The site on this target, a HicB-like antitoxin domain from Chroococcales, mixes acidic loops with nonpolar side chains and accessible backbone. A binder must cover the nonpolar parts while compensating the polar groups for the water they lose. The binder here is a nanobody, and each variant is compared with the incumbent, the best design up to that point. All structures and effects are predictions, and none rests on a binding measurement.

Target sequence: MPTLPIFFFNMITYIATIHKDKDSDYGVQFYDFPGCISAGESIEEAKMMAKEALIGHINLMVTDGDVIPTPSTLESILKDKDYQDAVAFTTVEISEAILTNENLYVKNM

Starting nanobody, the first incumbent: QVQLVESGGGPVEAGGSLRLSCAASGRTDGIYVMAWFRQAPGKEREFLSVLSWRDGRTSIADSVKGRFTMSRDPAKITVYLQMNGLKPEDTAVYYCAALQEGSFRLPWRAENYADWGQGTQVTVSS

Structure prediction before any mutation:
């Protein structure tokens, strides 16, 4: 056993798509999490808000006993016409521990 | 099918406030967002706000940020739009819309919604 908590904590990466319609903020959507939304006044802010939104959304899904979906690839997301006009993408990494309602957010060495 | 019924519109003086309600009924189990749009005469429907049903998170359009606030009552499956500091340019029909499971559509785009209320008129006089 290399290190106790790290041995059980793989990272899972989801893709946020960032969109800008005429006269709007930058909207954030997660293809894998319908209803997980946020926004930002800039792409940089939208990227920061995306992580916060996903973590909160996943915590509620786990609490509700819902299945956390496996990540879609960018290629599969871009087959959906709604997502083809995204102006940016960002990755959000989530520890596998959060998916099991284990709150070990740091390496325990 | 989900049914959406808006209420709370009406005449109001500039600077005033209104609270709109939208109650959902029917097949509500799959709703994952609810949204407010408005349509002024001769214009396209304008996105105002969206609420994520699971976490209650909202996003508000820049044009009304600071004046409009969206909220919900999950027990009544109802969303609200609190409108403060109303101006004559806020005069429009206000619509509620919902997205249900089975759709991965972008929620700030009116064309992505199939489920709409009938609308409630807001008229702001100077």
């Amino acid at each position: 056993m290399p290190t106790l908590p790290i041995f059980f904590f793989n990272m899972i990466t989801y893709i946020a798509t960032i969109h800008k319609d005429k006269d709007s903020d930058y909207g954030v959507q997660f293809y894998d999490f319908p209803g997980c939304i946020s926004a930002g006044e800039s792409i940089e802010e939208a990227k920061m808000m995306a992580k916060e939104a996903l973590i909160g959304h996943i915590n509620l899904m786990v609490t509700d006993g819902d299945v956390i979906p496996t990540p879609s690839t960018l290629e599969s997301i871009l087959k959906d016409k709604d997502y083809q006009d995204a102006v940016a993408f960002t990755t959000v990494e989530i520890s596998e521990a959060i998916l099991t309602n284990e709150n070990l957010y740091v390496k325990n060495m | 099918q989900v049914q959406l019924v808006e209420s709370g519109g009406g005449p109001v003086e500039a600077g005033g406030s209104l609270r709109l309600s939208c109650a959902a009924s029917g097949r509500t189990d799959g709703i994952y967002v609810m949204a407010w749009f408005r349509q002024a005469p001769g214009k396209e429907r304008e996105f105002l706000s969206v609420l994520s049903w699971r976490d209650g998170r909202t996003s508000i359009a820049d044009s009304v940020k600071g004046r409009f606030t969206m909220s919900r009552d999950p027990a009544k499956i109802t969303v609200y739009l609190q409108m403060n500091g109303l101006k004559p340019e806020d005069t429009a029909v206000y619509y509620c819309a919902a997205l249900q499971e089975g759709s991965f559509r972008l929620p700030w785009r009116a064309e992505n919604y199939a489920d709409w209320g009938q609308g409630t008129q807001v008229t702001v006089s100077s």

Numbering runs sequentially along each chain and follows no antibody scheme. Swaps are always in the nanobody.

The first variant pairs D55Y in CDR2 with S103G in CDR3. Asp55 grazes the target's helical His57 and Leu60, and Ser103 brushes its Pro34. The pair is expected to reduce affinity sharply. Tyr55 lies against the target's His57, Leu60 and Met61 and hydrogen-bonds to its Asp66, but the nanobody's Arg54 loses His57 and Leu60, and Gly103 has no lasting partner. The ring may displace Arg54, or glycine may loosen CDR3.

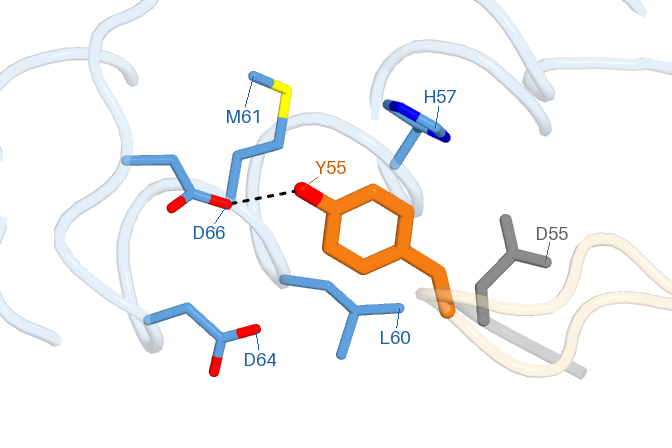
D55Y near the target's His57, Leu60, Met61, Asp64 and Asp66, with the old side chain gray, the new one orange and target residues blue. Each close-up shows one of several predicted models, with close polar atoms joined by dashes; the text goes by what most predictions agree on, which may be fewer bonds.

D55T alone replaces the same lightly engaged aspartate. Predicted affinity is essentially unchanged. Thr55 rests more fully on the target's His57 and Leu60, so this small side chain appears to fit without adding much.

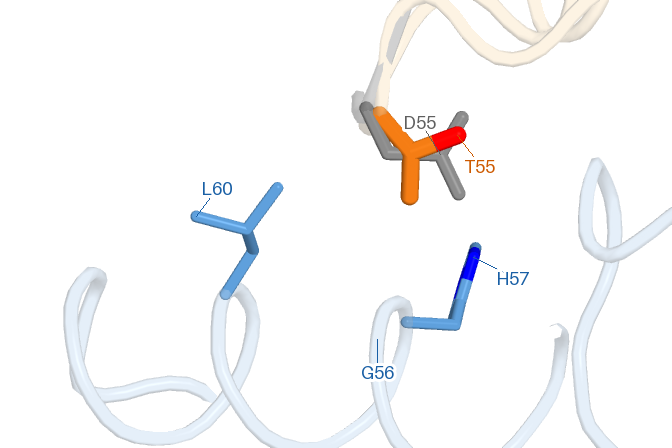
D55T beside the target's Gly56, His57 and Leu60.

R105L and P107A come together in CDR3. Arg105 forms a salt bridge with the target's Asp82 and a backbone hydrogen bond to its Gln29, while Pro107 skims Gln29 and Ile37. A large reduction in affinity is expected. The variant cannot be placed reliably on the target, so its contacts are unknown. Losing a charge pair and a loop-stiffening proline at once may be responsible.

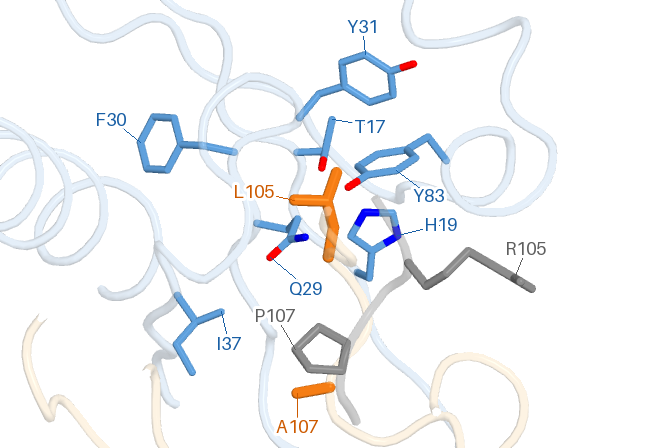
R105L and P107A laid onto the earlier design's pose, near the target's Gln29, Tyr31, Ile37 and Tyr83.

R109N alters a CDR3 arginine that forms salt bridges with the target's Asp21 and Asp85 and hydrogen-bonds to the backbone of its Asp82. This swap is expected to reduce affinity. Asn109 keeps no stable contact, probably because a short, neutral amide cannot span the two carboxylates.

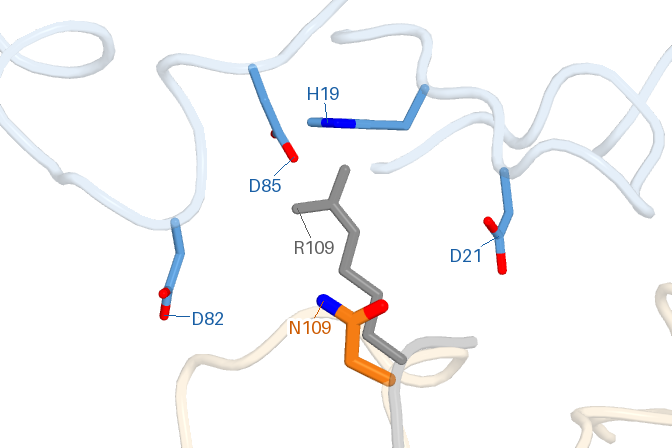
R109N with the target's His19, Asp21, Asp82 and Asp85.

E101R reverses the charge of a CDR3 residue that has no persistent partner on the target. Affinity is expected to fall. Arg101 also stays out of contact, and the nanobody's Phe104 loses the target's Tyr31. The contacts offer no direct explanation, though loop shape may be affected.

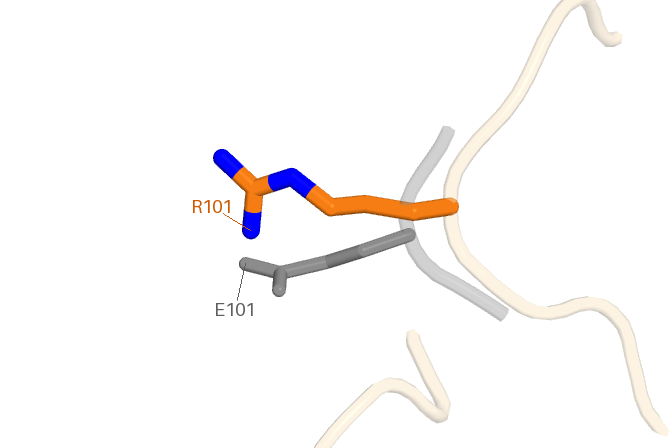
E101R, with no target residue close enough to draw.

R109D puts an acid in place of the arginine that bridges the target's Asp21 and Asp85. The expected result is reduced affinity. Asp109 finds no partner, and the nanobody's Leu106 lets go of the target's Gln29 and Tyr83. The missing salt bridges probably matter both directly and by steadying the loop.

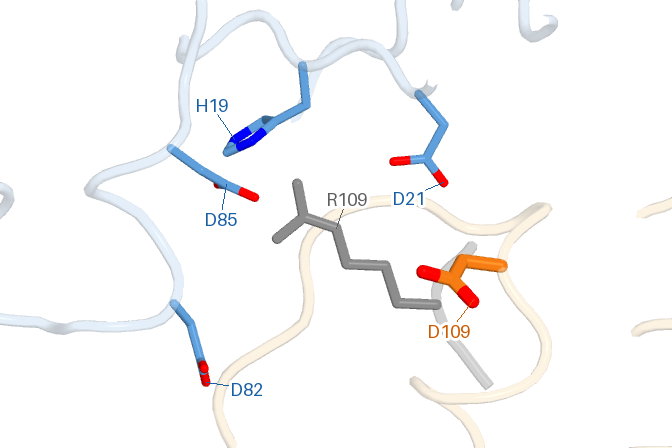
R109D near the target's Asp21, Asp82 and Asp85.

R109T exchanges that bridging arginine for a small hydroxyl-bearing residue. It is expected to reduce affinity. Thr109 only just reaches the target's Asp21, and evidently cannot stand in for a long, positive side chain.

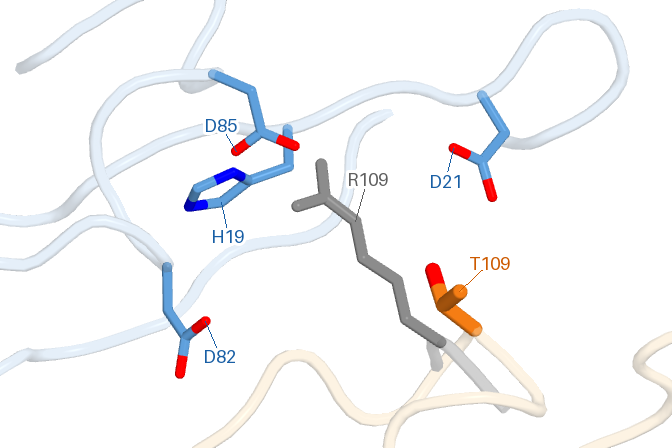
R109T and the target's Asp21, Asp82 and Asp85.

S103Y and R105M replace the serine at the edge of the target's Pro34 and the arginine paired with its Asp82. Together they are expected to lower affinity. Tyr103 merely brushes the target's Tyr31 and Pro34. Met105 hydrogen-bonds through the backbone to the target's Gln29 and Tyr83 but cannot form a salt bridge. That loss is a plausible cause, although neither swap is tested alone.

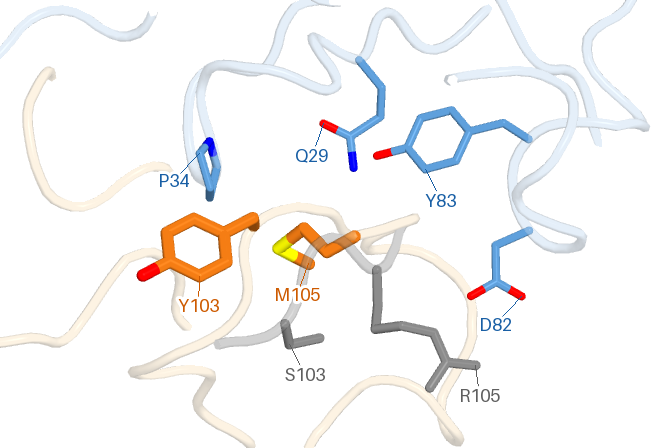
S103Y and R105M among the target's Gln29, Pro34, Asp82 and Tyr83.

V33F enlarges a CDR1 residue in faint contact with the target's Gly35. No appreciable change in affinity is expected. Phe33 covers the target's Gly35 and Ile37, while the nanobody's Val50 loses Ile37, so one nonpolar contact seems to replace another.

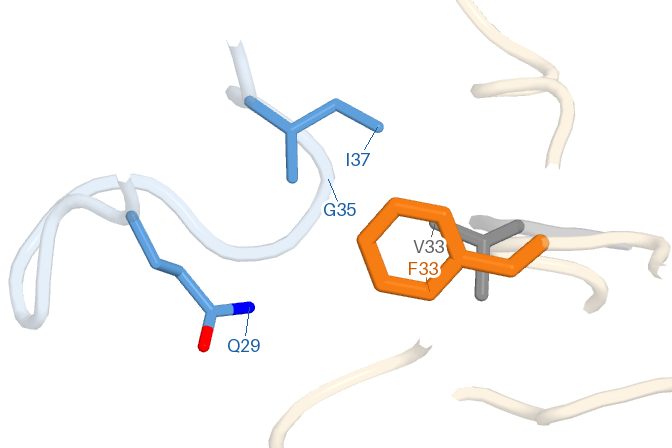
V33F beside the target's Gln29, Gly35 and Ile37.

Y32N removes a CDR1 ring that lies over the target's Pro34 and Gly35. Predicted affinity holds about level. Asn32 still touches Pro34 and hydrogen-bonds to the Gly35 backbone, which suggests that the ring is dispensable.

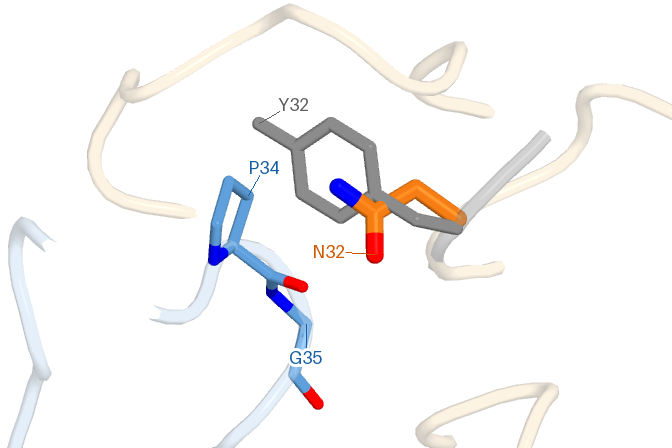
Y32N at the target's Pro34 and Gly35.

N112H changes a CDR3 residue that lightly meets the target's Asp82. The swap is expected to be neutral. His112 leans on Asp82 and hydrogen-bonds to it, but such a bond may do little more than replace one to water.

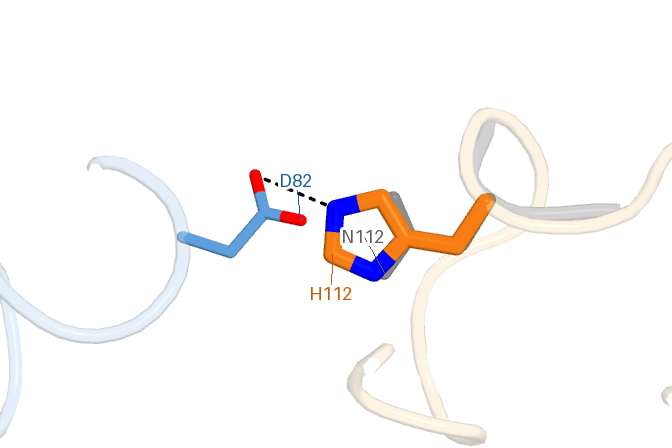
N112H next to the target's Asp82.

R105L is next combined with W108F. Arg105 pairs with the target's Asp82, and Trp108 sits against its His19, Gly27 and Val28 on the strands. This variant is expected to reduce affinity. Leu105 touches Asp82 without a charge to offer, and Phe108 only grazes the target's Asp21. Either loss could account for the decline.

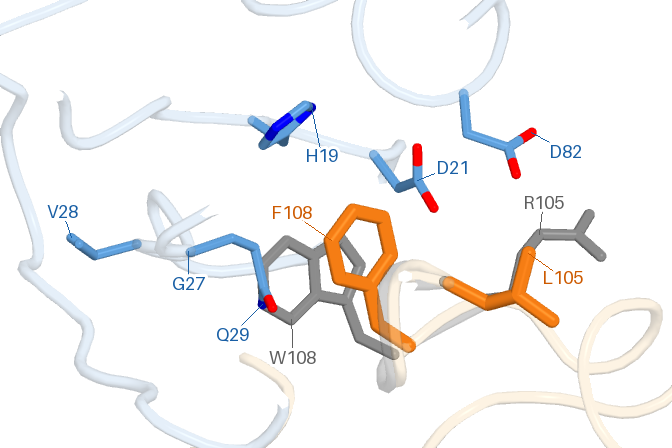
R105L and W108F with the target's His19, Asp21, Gly27, Val28, Gln29 and Asp82.

R109E substitutes glutamate for the arginine between the target's Asp21 and Asp85. Reduced affinity is expected. Glu109 brings its negative charge close to Asp85. Since neutral replacements also fare worse, the common cause is probably the loss of arginine's interactions, with repulsion at most an added cost.

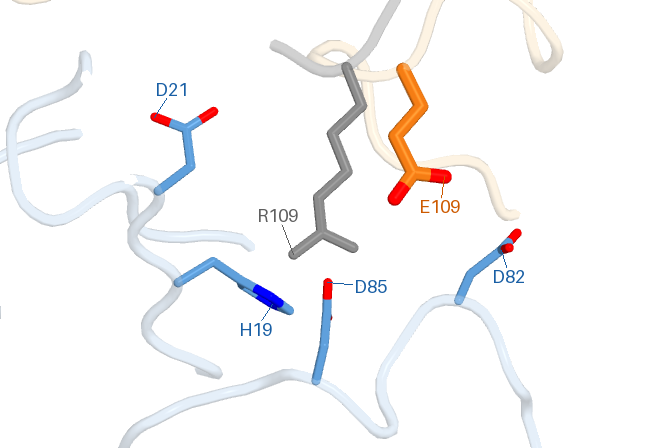
R109E among the target's Asp21, Asp82 and Asp85.

Y32S trims the tyrosine covering the target's Pro34 and Gly35. Affinity is expected to stay much the same. Ser32 hardly reaches either residue, but the nanobody's Val33 settles onto Gly35, and its Leu106 and Arg109 gain polar contacts with the target's Asp82. These may offset the missing ring.

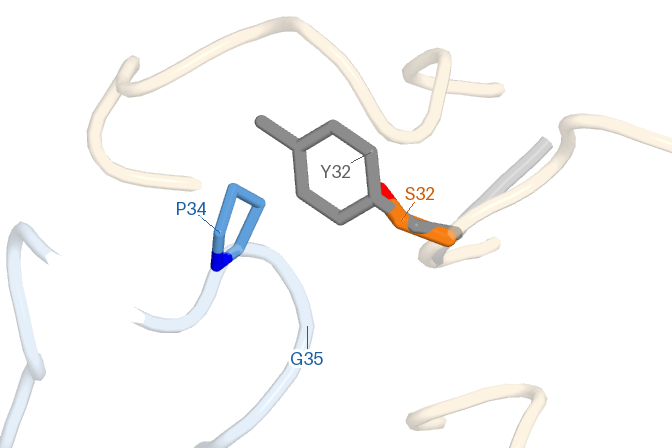
Y32S by the target's Pro34 and Gly35.

W108F alone shrinks the ring that meets the target's His19, Gly27 and Val28. It is expected to reduce affinity. Phe108 keeps only Gly27, so the broader indole seems necessary to cover this surface. None of the swaps so far is carried forward.

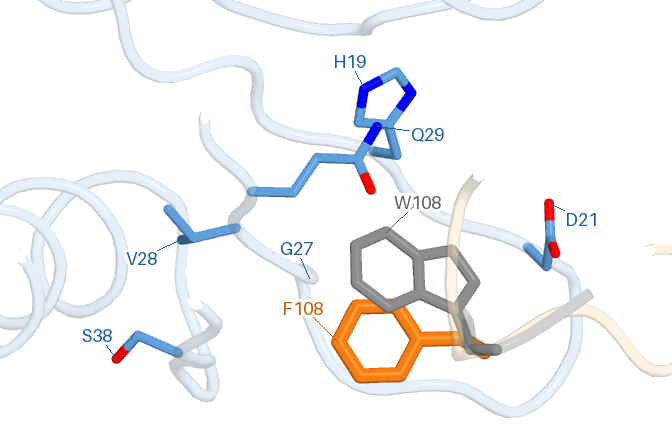
W108F against the target's His19, Asp21, Gly27 and Val28.

R57Y replaces a CDR2 arginine that forms a salt bridge with the target's Glu52 and touches its Ala53. The swap is expected to enhance affinity, and this variant becomes the incumbent. Tyr57 lies along the target's Ile37 and Ser38 and hydrogen-bonds to the backbone of its Ala39. The nanobody's Pro107 now also rests on Ile37. A ring that covers the strand and bonds to its backbone is apparently worth more than the old charge pair.

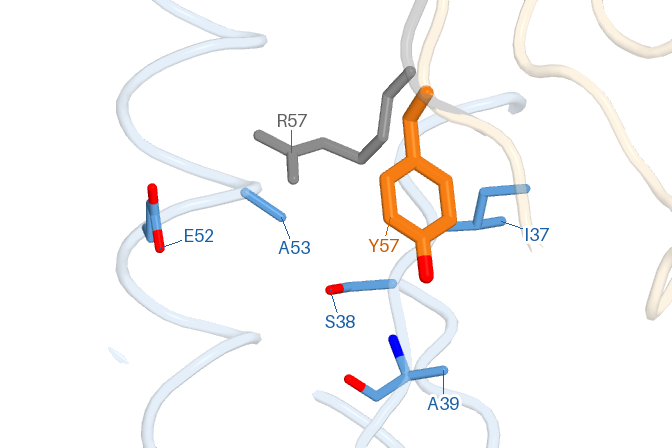
R57Y with the target's Ile37, Ser38, Ala39, Glu52 and Ala53.

F104R is made on the Tyr57 design. Phe104, in CDR3, contacts the target's Tyr31 and Pro34 and forms a backbone hydrogen bond to its Tyr83. Enhanced affinity is expected, and the swap joins the incumbent. Arg104 gives up Pro34, keeps the other two contacts and adds a hydrogen bond to the Tyr31 backbone. Its long chain probably preserves enough nonpolar contact while its tip supplies a donor that phenylalanine lacks.

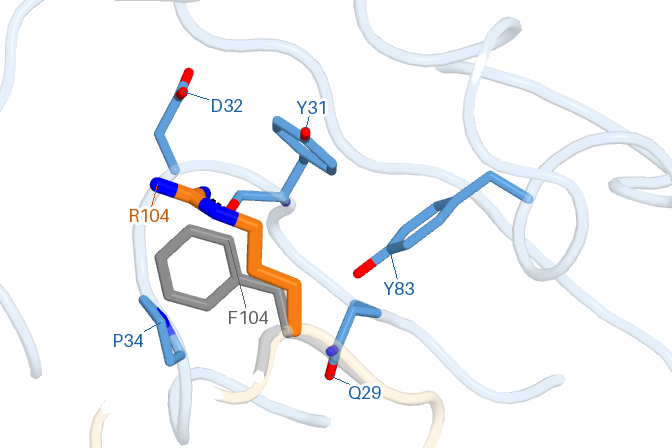
F104R near the target's Tyr31, Asp32, Pro34 and Tyr83.

Y32S and D55S are then added to the design carrying Tyr57 and Arg104. Tyr32 covers the target's Pro34 and Gly35, and Asp55 skims its His57 and Leu60. The pair is expected to enhance affinity and is retained. Ser32 makes only faint contact with Pro34 and Gly35, as does Ser55 with Leu60, so the contacts do not explain the gain. Removing a negative charge near the target's Asp64 and Asp66 might help, but D55T does that without benefit in the starting design. Y32S is also neutral there, so neither swap can be credited alone.

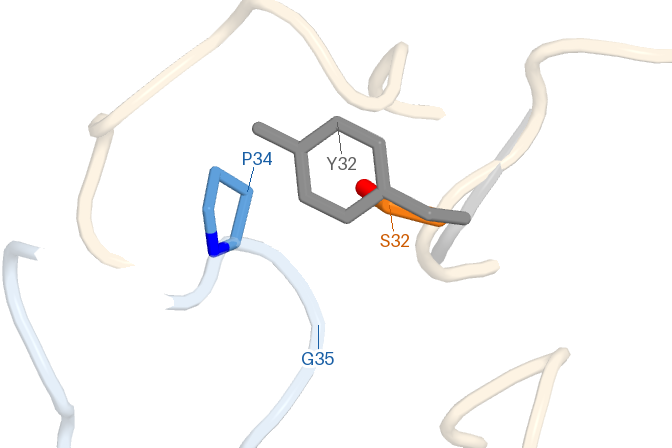
Y32S beside the target's Pro34 and Gly35.

The best design overall carries Y32S, D55S, R57Y and F104R. It has a confidently modelled interface and is expected to enhance affinity greatly over the start.

Final sequence: QVQLVESGGGPVEAGGSLRLSCAASGRTDGISVMAWFRQAPGKEREFLSVLSWRSGYTSIADSVKGRFTMSRDPAKITVYLQMNGLKPEDTAVYYCAALQEGSRRLPWRAENYADWGQGTQVTVSS

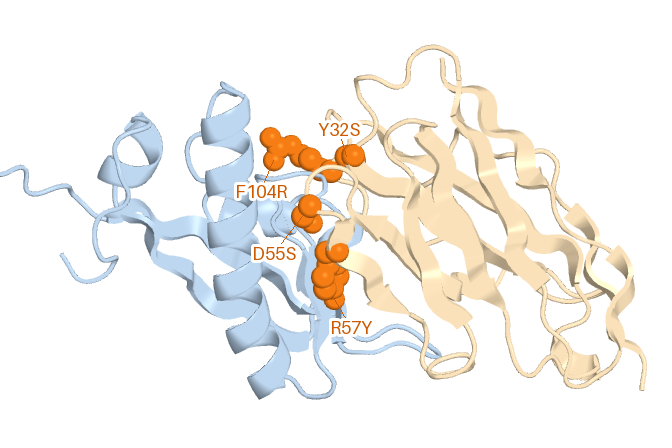
The final complex, with the target pale blue, the nanobody pale orange and the side chains that differ from the start as orange spheres.

The predictions favor a CDR3 that offers arginines to the target's acidic loops. In the final model, the nanobody's Arg109 pairs with the target's Asp21, Asp82 and Asp85, Arg105 with Asp80 and Asp82, and Arg104 with Asp32. The evidence is firmest for Arg109, since Arg105 is only changed alongside other residues. The target's strands favor broad rings, with nanobody Trp108 over His19, Gly27 and Val28, and Tyr57 along Ile37 to Ala39. Nanobody Leu106, against the target's His19 and Tyr83, and Arg54, reaching across its helix to Asp64 and Asp66, also carry the interface but are never varied.

Small polar residues suffice at nanobody positions 32 and 55, and larger rings at 33 and 112 bring no predicted gain. The predictions disfavor neutral or acidic residues at 109, a smaller ring at 108, and the pairs D55Y with S103G and R105L with P107A. They also disfavor arginine at 101, which suggests that positive charge helps only where it meets a partner on the target.